# Fitting a helical minibinder to a gamma-glutamylcyclotransferase family protein

The surface this binder covers is mostly loop, with a little strand, and mixes exposed hydrophobic side chains with charged and polar ones. It belongs to a gamma-glutamylcyclotransferase family protein from Planctomycetota, possibly one domain of it. Every structure and binding outcome described here is computed, not measured.

Target sequence: MSDQRLFIYGTLKRNHPRSRMLDGQRYEGDGQTLSRYRMHDCGSYPGLVDVGASNGQPIEGEVWTVCSDCLQQLDEEEGVSVGLYERRAIEVFGWVDVQAYFYLRSVAELSDCGPCWIRSTAAETESK

Starting binder, 84 residues: SEEEEIEELEKNIKIFRRFIREVRQPSAIELRLAARWARRLRRMARRLNLSQRDRDLFEAAMEQYEEWAEENGGGGRRRRRQQQ

Folding the sequences together gives this model.
Amino acid sequence: MSDQRLFIYGTLKRNHPRSRMLDGQRYEGDGQTLSRYRMHDCGSYPGLVDVGASNGQPIEGEVWTVCSDCLQQLDEEEGVSVGLYERRAIEVFGWVDVQAYFYLRSVAELSDCGPCWIRSTAAETESK
Amino acid sequence: SEEEEIEELEKNIKIFRRFIREVRQPSAIELRLAARWARRLRRMARRLNLSQRDRDLFEAAMEQYEEWAEENGGGGRRRRRQQQ
């Protein structure tokens, strides 16, 4: 029991800057979260927060299954040890046992960036 | 394996039922995603050799979904009195 399902919503998505960190892992398909979450623009990357049942919106992303070595690398990359993100359960339509990286810093000054993180205008995202 | 798929279905049913209980005024998107989820669960239940307990849980979940969907979008069956 070493593999873990992840919901990937930011720069780790296919065709996004850090997608190579998932090389060799299994892409399961596109997915949408239940409406407990909101995604904020944290600069060059997004941050996901839990805002409670029906207070958010479905977030669009990808469901992957990753091995334990990959998961360890992702935890380091996402700054889990320094409290930038934490990995915990997320509810995704049609999937179970899925985790995602939740942003732990304040989002009070960060804009809601909508349901889908888009790479096509990286300058627009980075200018914020 | 079939045992793994049955465990998957059981977990899906648990989360699906909680979603239905917690979301009182679903958006149009949520209704559509829930309908897709319900169809997926029905297909799994038709293919899998479920115990009686699992069949009962599945059927209860679908009944709850249909009542919820009907109350919030009129997409359910017309078997209930309140539905014309």

Binder helices 1 and 2 form the interface, while helix 3 makes no steady contact. Each round tests substitutions on the reference, the best design so far. Residues belong to the binder unless marked as the target's.

## Round 1: I15V/R18F/E30Q

Q: In helix 1, I15 grazes target E91 and V96, and R18 forms a salt bridge with target E91. In helix 2, E30 hydrogen-bonds to target S35. What does I15V/R18F/E30Q do?

A: Predicted binding is essentially unchanged, and the reference stays. In a shifted pose, V15 packs against target V96, F18 against target L34 and E91, and Q30 against target F93 while hydrogen-bonding to target Q32. New packing may offset the lost salt bridge.

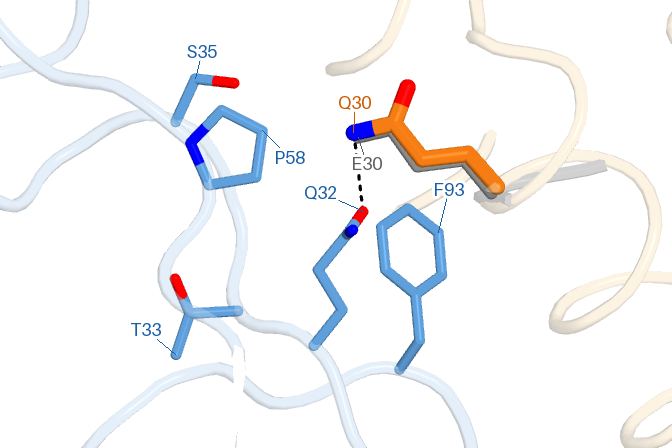
E30Q near target Q32, S35 and F93, with the old binder overlaid on the new pose (old side chain gray, new orange, target blue). The close-ups each come from a single predicted structure, whose polar contacts are dashed; a bond that most other predictions lack is treated as absent in the text.

## Round 2: K11L/N12D

Q: K11 and N12 in helix 1 both lie against target V96, and K11 forms a salt bridge with target D97. How does K11L/N12D fare?

A: Predicted affinity decreases sharply, and no reliable pose emerges. Removing a positive charge and adding a negative one near target D97 may turn attraction into repulsion.

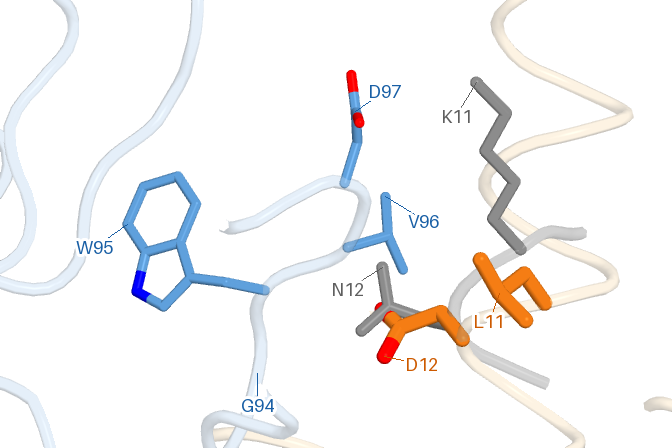
K11L/N12D beside target V96 and D97.

## Round 3: A35G/G75M

Q: Neither A35 in helix 2 nor G75 in helix 3 steadily touches the target. Does A35G/G75M matter?

A: The pair is predicted to be helpful and is carried into the new reference. Neither new residue makes steady contact, so the interface offers no explanation.

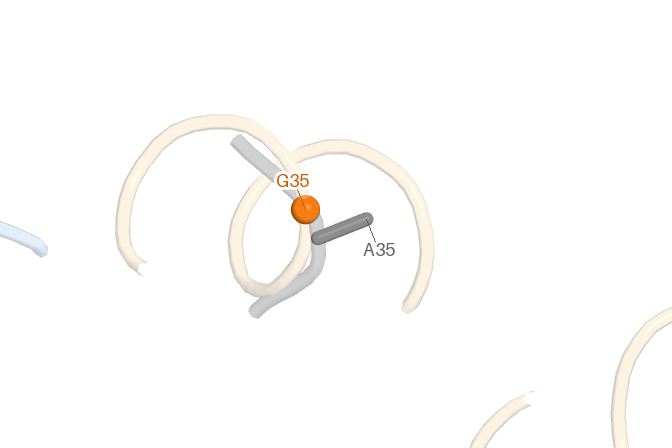
A35G, with no target residue close enough to draw.

## Round 4: E8W/E30P

Q: E8 in helix 1 forms a salt bridge with target R5 and rests on target V96, while E30 bonds to target S35. What follows from E8W/E30P?

A: It is predicted to be severely damaging, leaving the binder's placement uncertain. Tryptophan cannot supply the negative charge, and proline may distort helix 2.

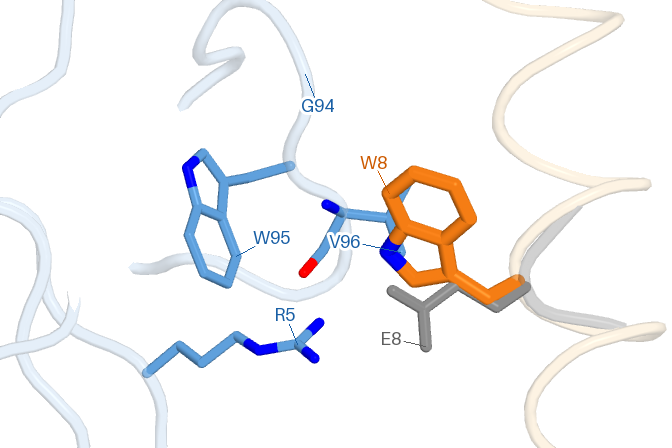
E8W near target R5 and V96, overlaid on the earlier pose.

## Round 5: F19Y/E22V/A34G

Q: F19 in helix 1 packs against target L34 and F93. Nearby E22 skims target R36, A53 and S54, and A34 in helix 2 brushes target F93. Where does F19Y/E22V/A34G rank?

A: About level with the reference, which is retained. The binder adopts a different pose in which none of these positions makes steady contact, so this says little about the original site.

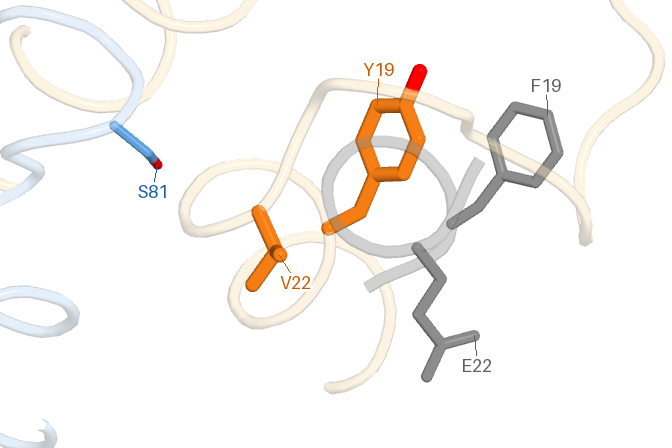
F19Y/E22V near target S81, with the old binder overlaid on the new pose.

## Round 6: R36W/R40Y

Q: In helix 2, R36 lightly touches target Q32, and R40 hydrogen-bonds to the backbone of target G94. What comes of R36W/R40Y?

A: The variant ranks far lower and cannot be placed with confidence. Bulky rings may be unable to reach the target backbone as a flexible arginine does.

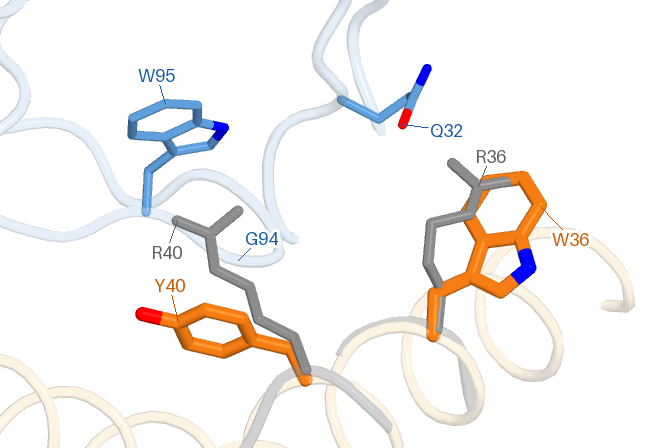
R36W/R40Y near target Q32, G94 and W95, overlaid on the earlier pose.

## Round 7: F19Y/R40K

Q: F19 sits on target L34 and F93, and R40 bonds to the target G94 backbone. What is the effect of F19Y/R40K?

A: Predicted binding is improved, and this becomes the reference. Y19 keeps the packing, K40 keeps the hydrogen bond, and E30 now also lies against target P58. Preserving the ring and the flexible donor may allow a better fit, though neither substitution can be credited alone.

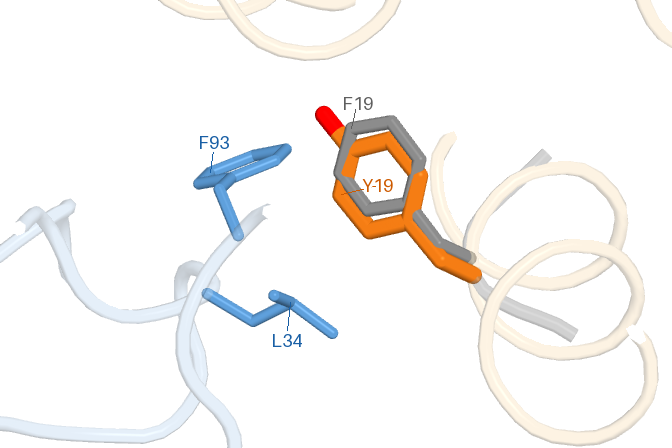
F19Y beside target L34 and F93.

## Round 8: R18Y/L33A

Q: R18 pairs with target E91, and L33 in helix 2 packs against target Q32 and F93. How does R18Y/L33A compare?

A: It is predicted to be very harmful, with no dependable pose. Since round 1 tolerated an aromatic at 18, lost hydrophobic bulk at 33 is the likelier cause, though it is not isolated.

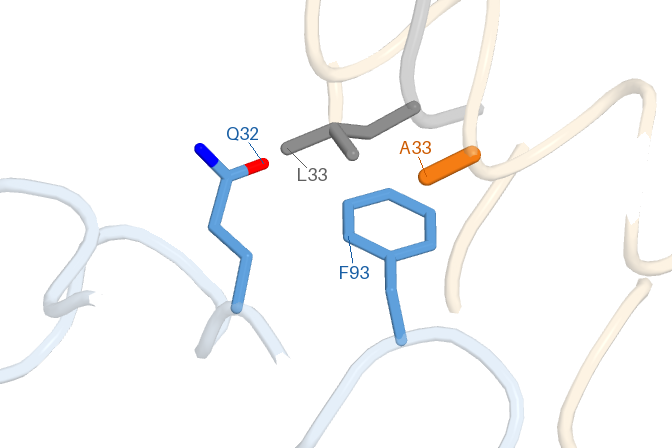
L33A beside target Q32 and F93.

## Round 9: E8D/I15M/E30D

Q: E8 contacts target R5 and V96, I15 rests on target E91, and E30 reaches target S35 and P58. What happens with E8D/I15M/E30D?

A: Predicted affinity decreases. D8 keeps the salt bridge but loses the packing and sits near the like charge of target D97. M15 only grazes target V92, W95 and V96, and D30 holds target S35 but not P58. R36 gains a hydrogen bond to target Q32, but this apparently cannot offset the poorer packing.

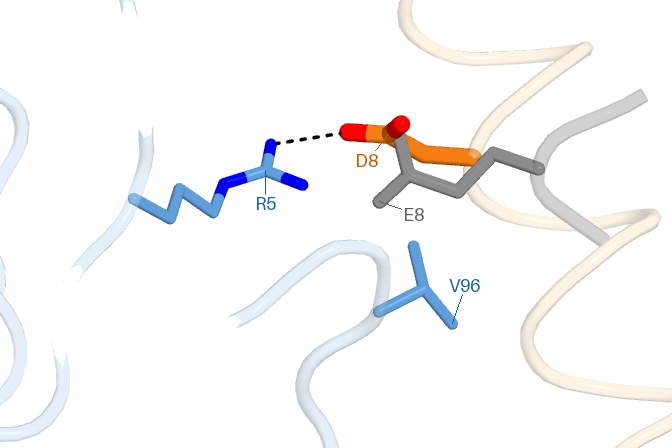
E8D beside target R5 and V96.

## Round 10: E8V/E30A

Q: E8 pairs with target R5, and E30 bonds to target S35. What does E8V/E30A bring?

A: Predicted binding is greatly reduced, and the pose is unresolved. Neither new side chain can form a salt bridge or hydrogen bond, which probably loosens both helices' hold.

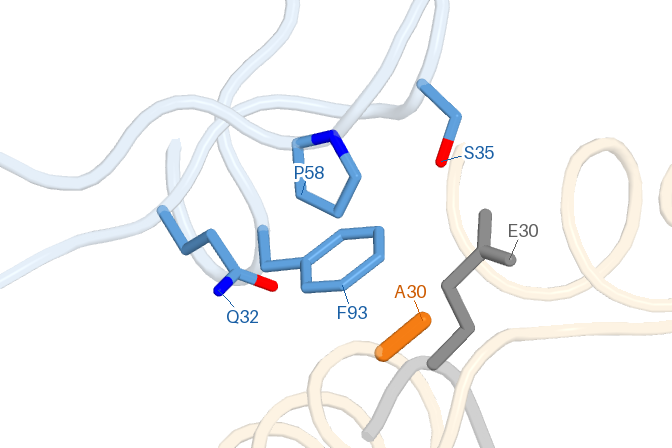
E30A near target Q32, S35, P58 and F93.

## Round 11: I15Y/E30S

Q: I15 lies against target E91, and E30 spans target S35 and P58. Where does I15Y/E30S land?

A: It ranks much lower, without a trustworthy pose. Tyrosine may crowd the interface, or serine may be too short to stand in for glutamate.

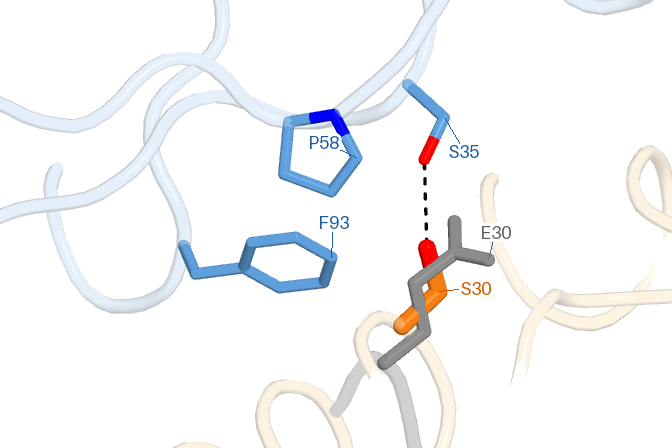
E30S near target S35, P58 and F93.

## Round 12: E10R/I29L/R53E

Q: E10, I29 and R53, in helices 1, 2 and 3 respectively, have no steady target contact. What does E10R/I29L/R53E change?

A: Predicted affinity increases greatly, and all three substitutions enter the reference. The new residues make no steady contact either. Altered charge distribution or helix stability could contribute, but the contacts do not explain the gain.

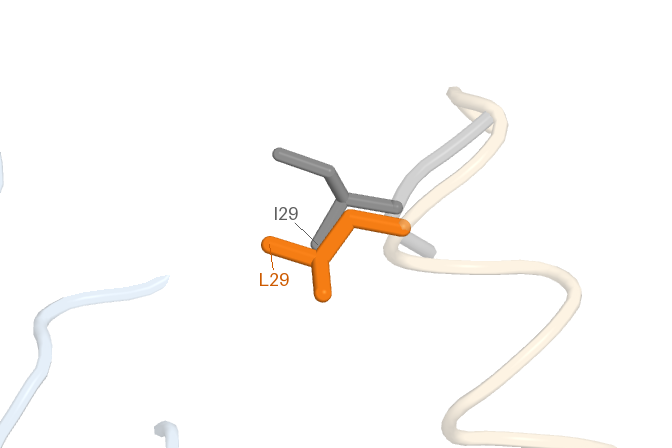
I29L, with no target residue within drawing range.

## Round 13: A34S/E63D

Q: A34 brushes target F93, while E63 in helix 3 has no steady contact. What is expected of A34S/E63D?

A: The pair is predicted to be harmless, without displacing the reference. S34 brushes the same ring and D63 stays clear, so this marginal contact seems to accept a small polar residue.

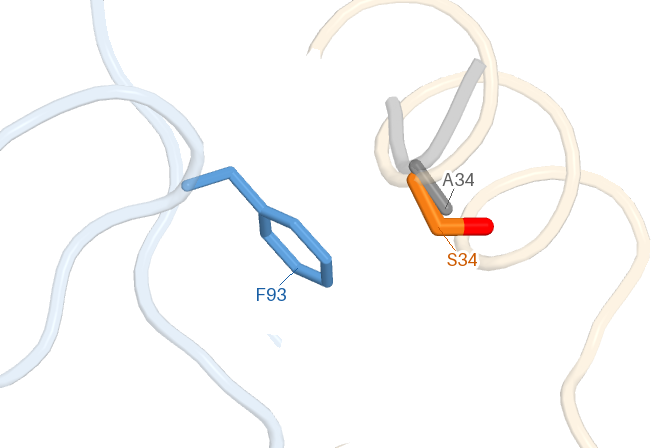
A34S beside target F93.

## Round 14: E63D/R81F

Q: E63 and R81 in helix 3 both lack steady target contacts. How does E63D/R81F perform?

A: Predicted binding is about unchanged, so neither is kept. Both positions stay off the interface, and W37 in helix 2 gains packing against target L34 without evident benefit.

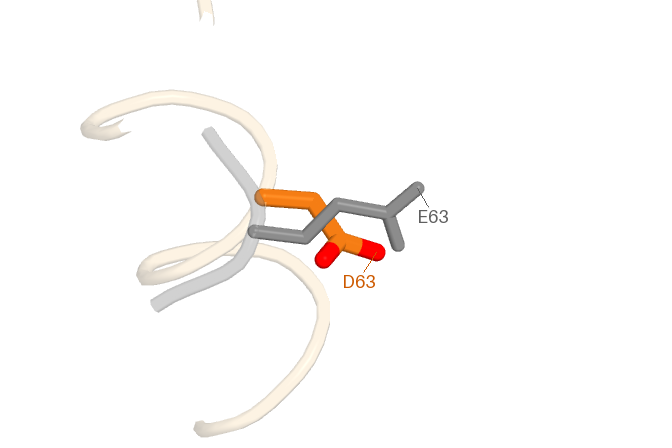
E63D, with no target residue near enough to show.

## Round 15: N12L/R77A

Q: N12 rests on target V96, and R77 in helix 3 has no steady contact. What results from N12L/R77A?

A: It is predicted to be tolerated, and the reference stands. L12 spreads across target G94, W95 and V96, while A77 stays clear. Wider contact need not mean higher predicted affinity.

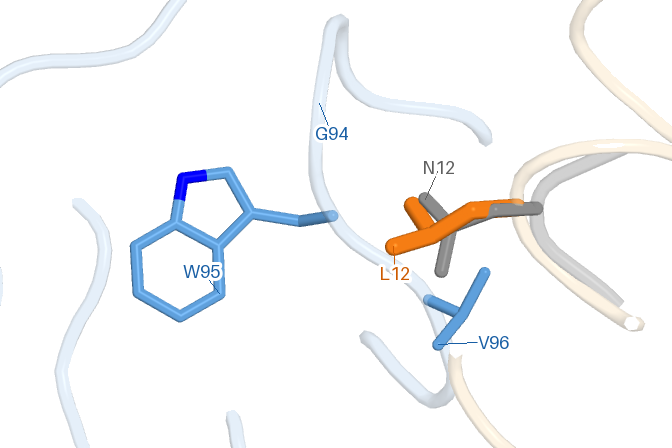
N12L beside target G94, W95 and V96.

## Round 16: A34S/L41V

Q: In helix 2, A34 skims target F93, and L41 makes no steady contact. How does A34S/L41V rank?

A: It ranks lower, although the contacts at both positions are unaltered. A34S was tolerated in round 13, which points to L41V. Valine suits helices less well than leucine and may unsettle the binder's fold.

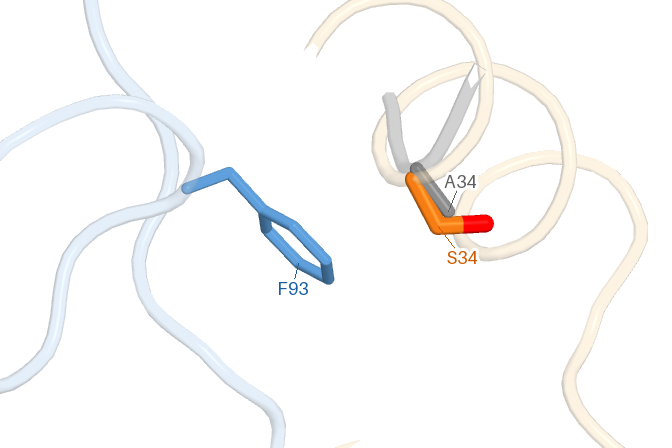
A34S next to target F93.

## Round 17: E8V/E30D

Q: E8 engages target R5 and V96, and E30 engages target S35 and P58. What does E8V/E30D do?

A: Predicted affinity decreases steeply. V8 makes no steady contact, and D30 keeps only its bond to target S35. E22 gains a salt bridge with target R36, and L33 and W37 add packing, but not enough. The milder loss in round 9, also with D30, suggests the charge at 8 matters, although other residues differ too.

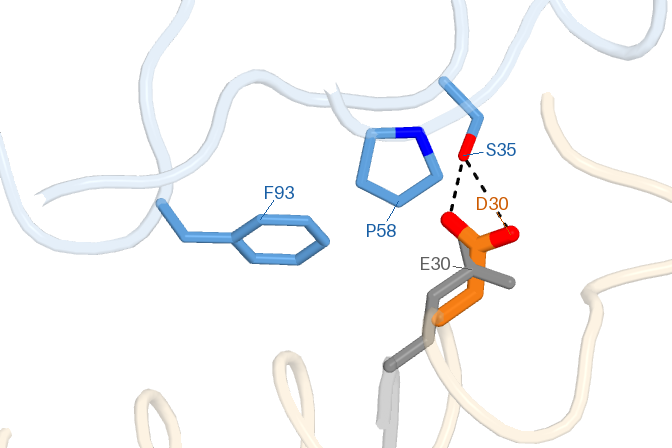
E30D near target S35, P58 and F93.

## Round 18: V23N/E66D

Q: V23, in the loop after helix 1, grazes target S54, and E66 in helix 3 has no steady contact. What follows from V23N/E66D?

A: The pair is predicted to be harmful. N23 gains a hydrogen bond to target S54, and D66 stays clear. An exposed bond may be worth little, and aspartate may weaken helix 3, but the contacts alone do not explain the loss.

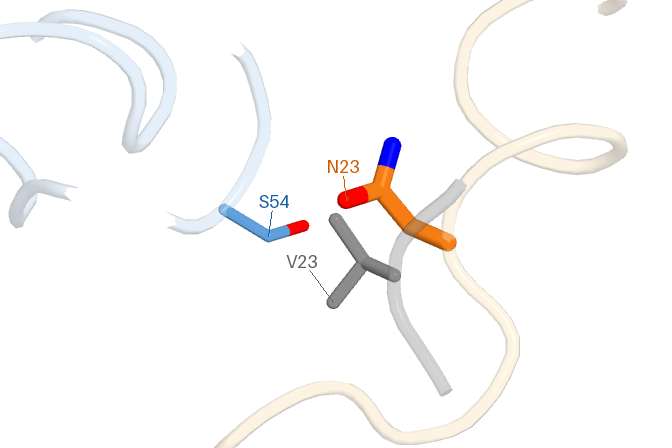
V23N beside target S54.

## Round 19: N12L/A28R/A34S

Q: N12 touches target V96, A34 skims target F93, and A28 in helix 2 has no steady contact. How does N12L/A28R/A34S fare?

A: Predicted binding is roughly unchanged, and the reference stays. L12 again covers target G94, W95 and V96, S34 skims target F93, and R28 stays clear. These positions appear to allow some variation.

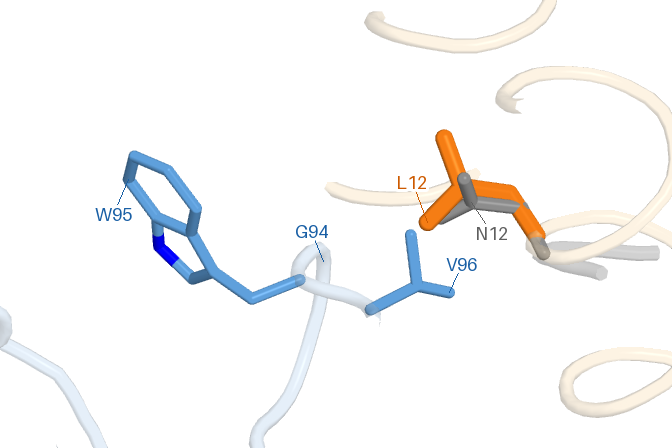
N12L against target G94, W95 and V96.

## What this target wants

The best design is that of round 12, carrying E10R/F19Y/I29L/A35G/R40K/R53E/G75M. It ranks far higher than the start and has a confidently predicted interface.

Final sequence: SEEEEIEELRKNIKIFRRYIREVRQPSALELRLAGRWARKLRRMARRLNLSQEDRDLFEAAMEQYEEWAEENGGMGRRRRRQQQ

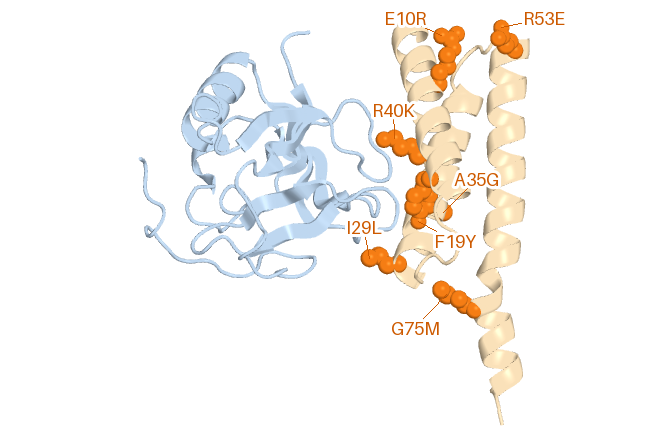
The final complex, with the target pale blue, the binder pale orange and side chains differing from the start as orange spheres.

The predictions favor a hydrophobic center: Y19, L33 and W37 all pack against target F93, with Y19 also covering target L34. Around it, they favor glutamate at 8 for target R5, lysine at 11 for target D97, and a flexible donor at 40 for the target G94 backbone. Position 30 appears to need a long polar side chain, with glutamate reaching target S35 and P58. R18 pairs with target E91 but seems replaceable, and position 12 accepts asparagine or leucine against target V96.

The predictions disfavor designs that remove the charge at 8 or 11, shorten 30 or 33, or put bulky rings at 15, 36 or 40, though these substitutions were only tested in combination. Positions outside the interface also deserve attention, since the largest predicted gain comes from residues with no steady target contact.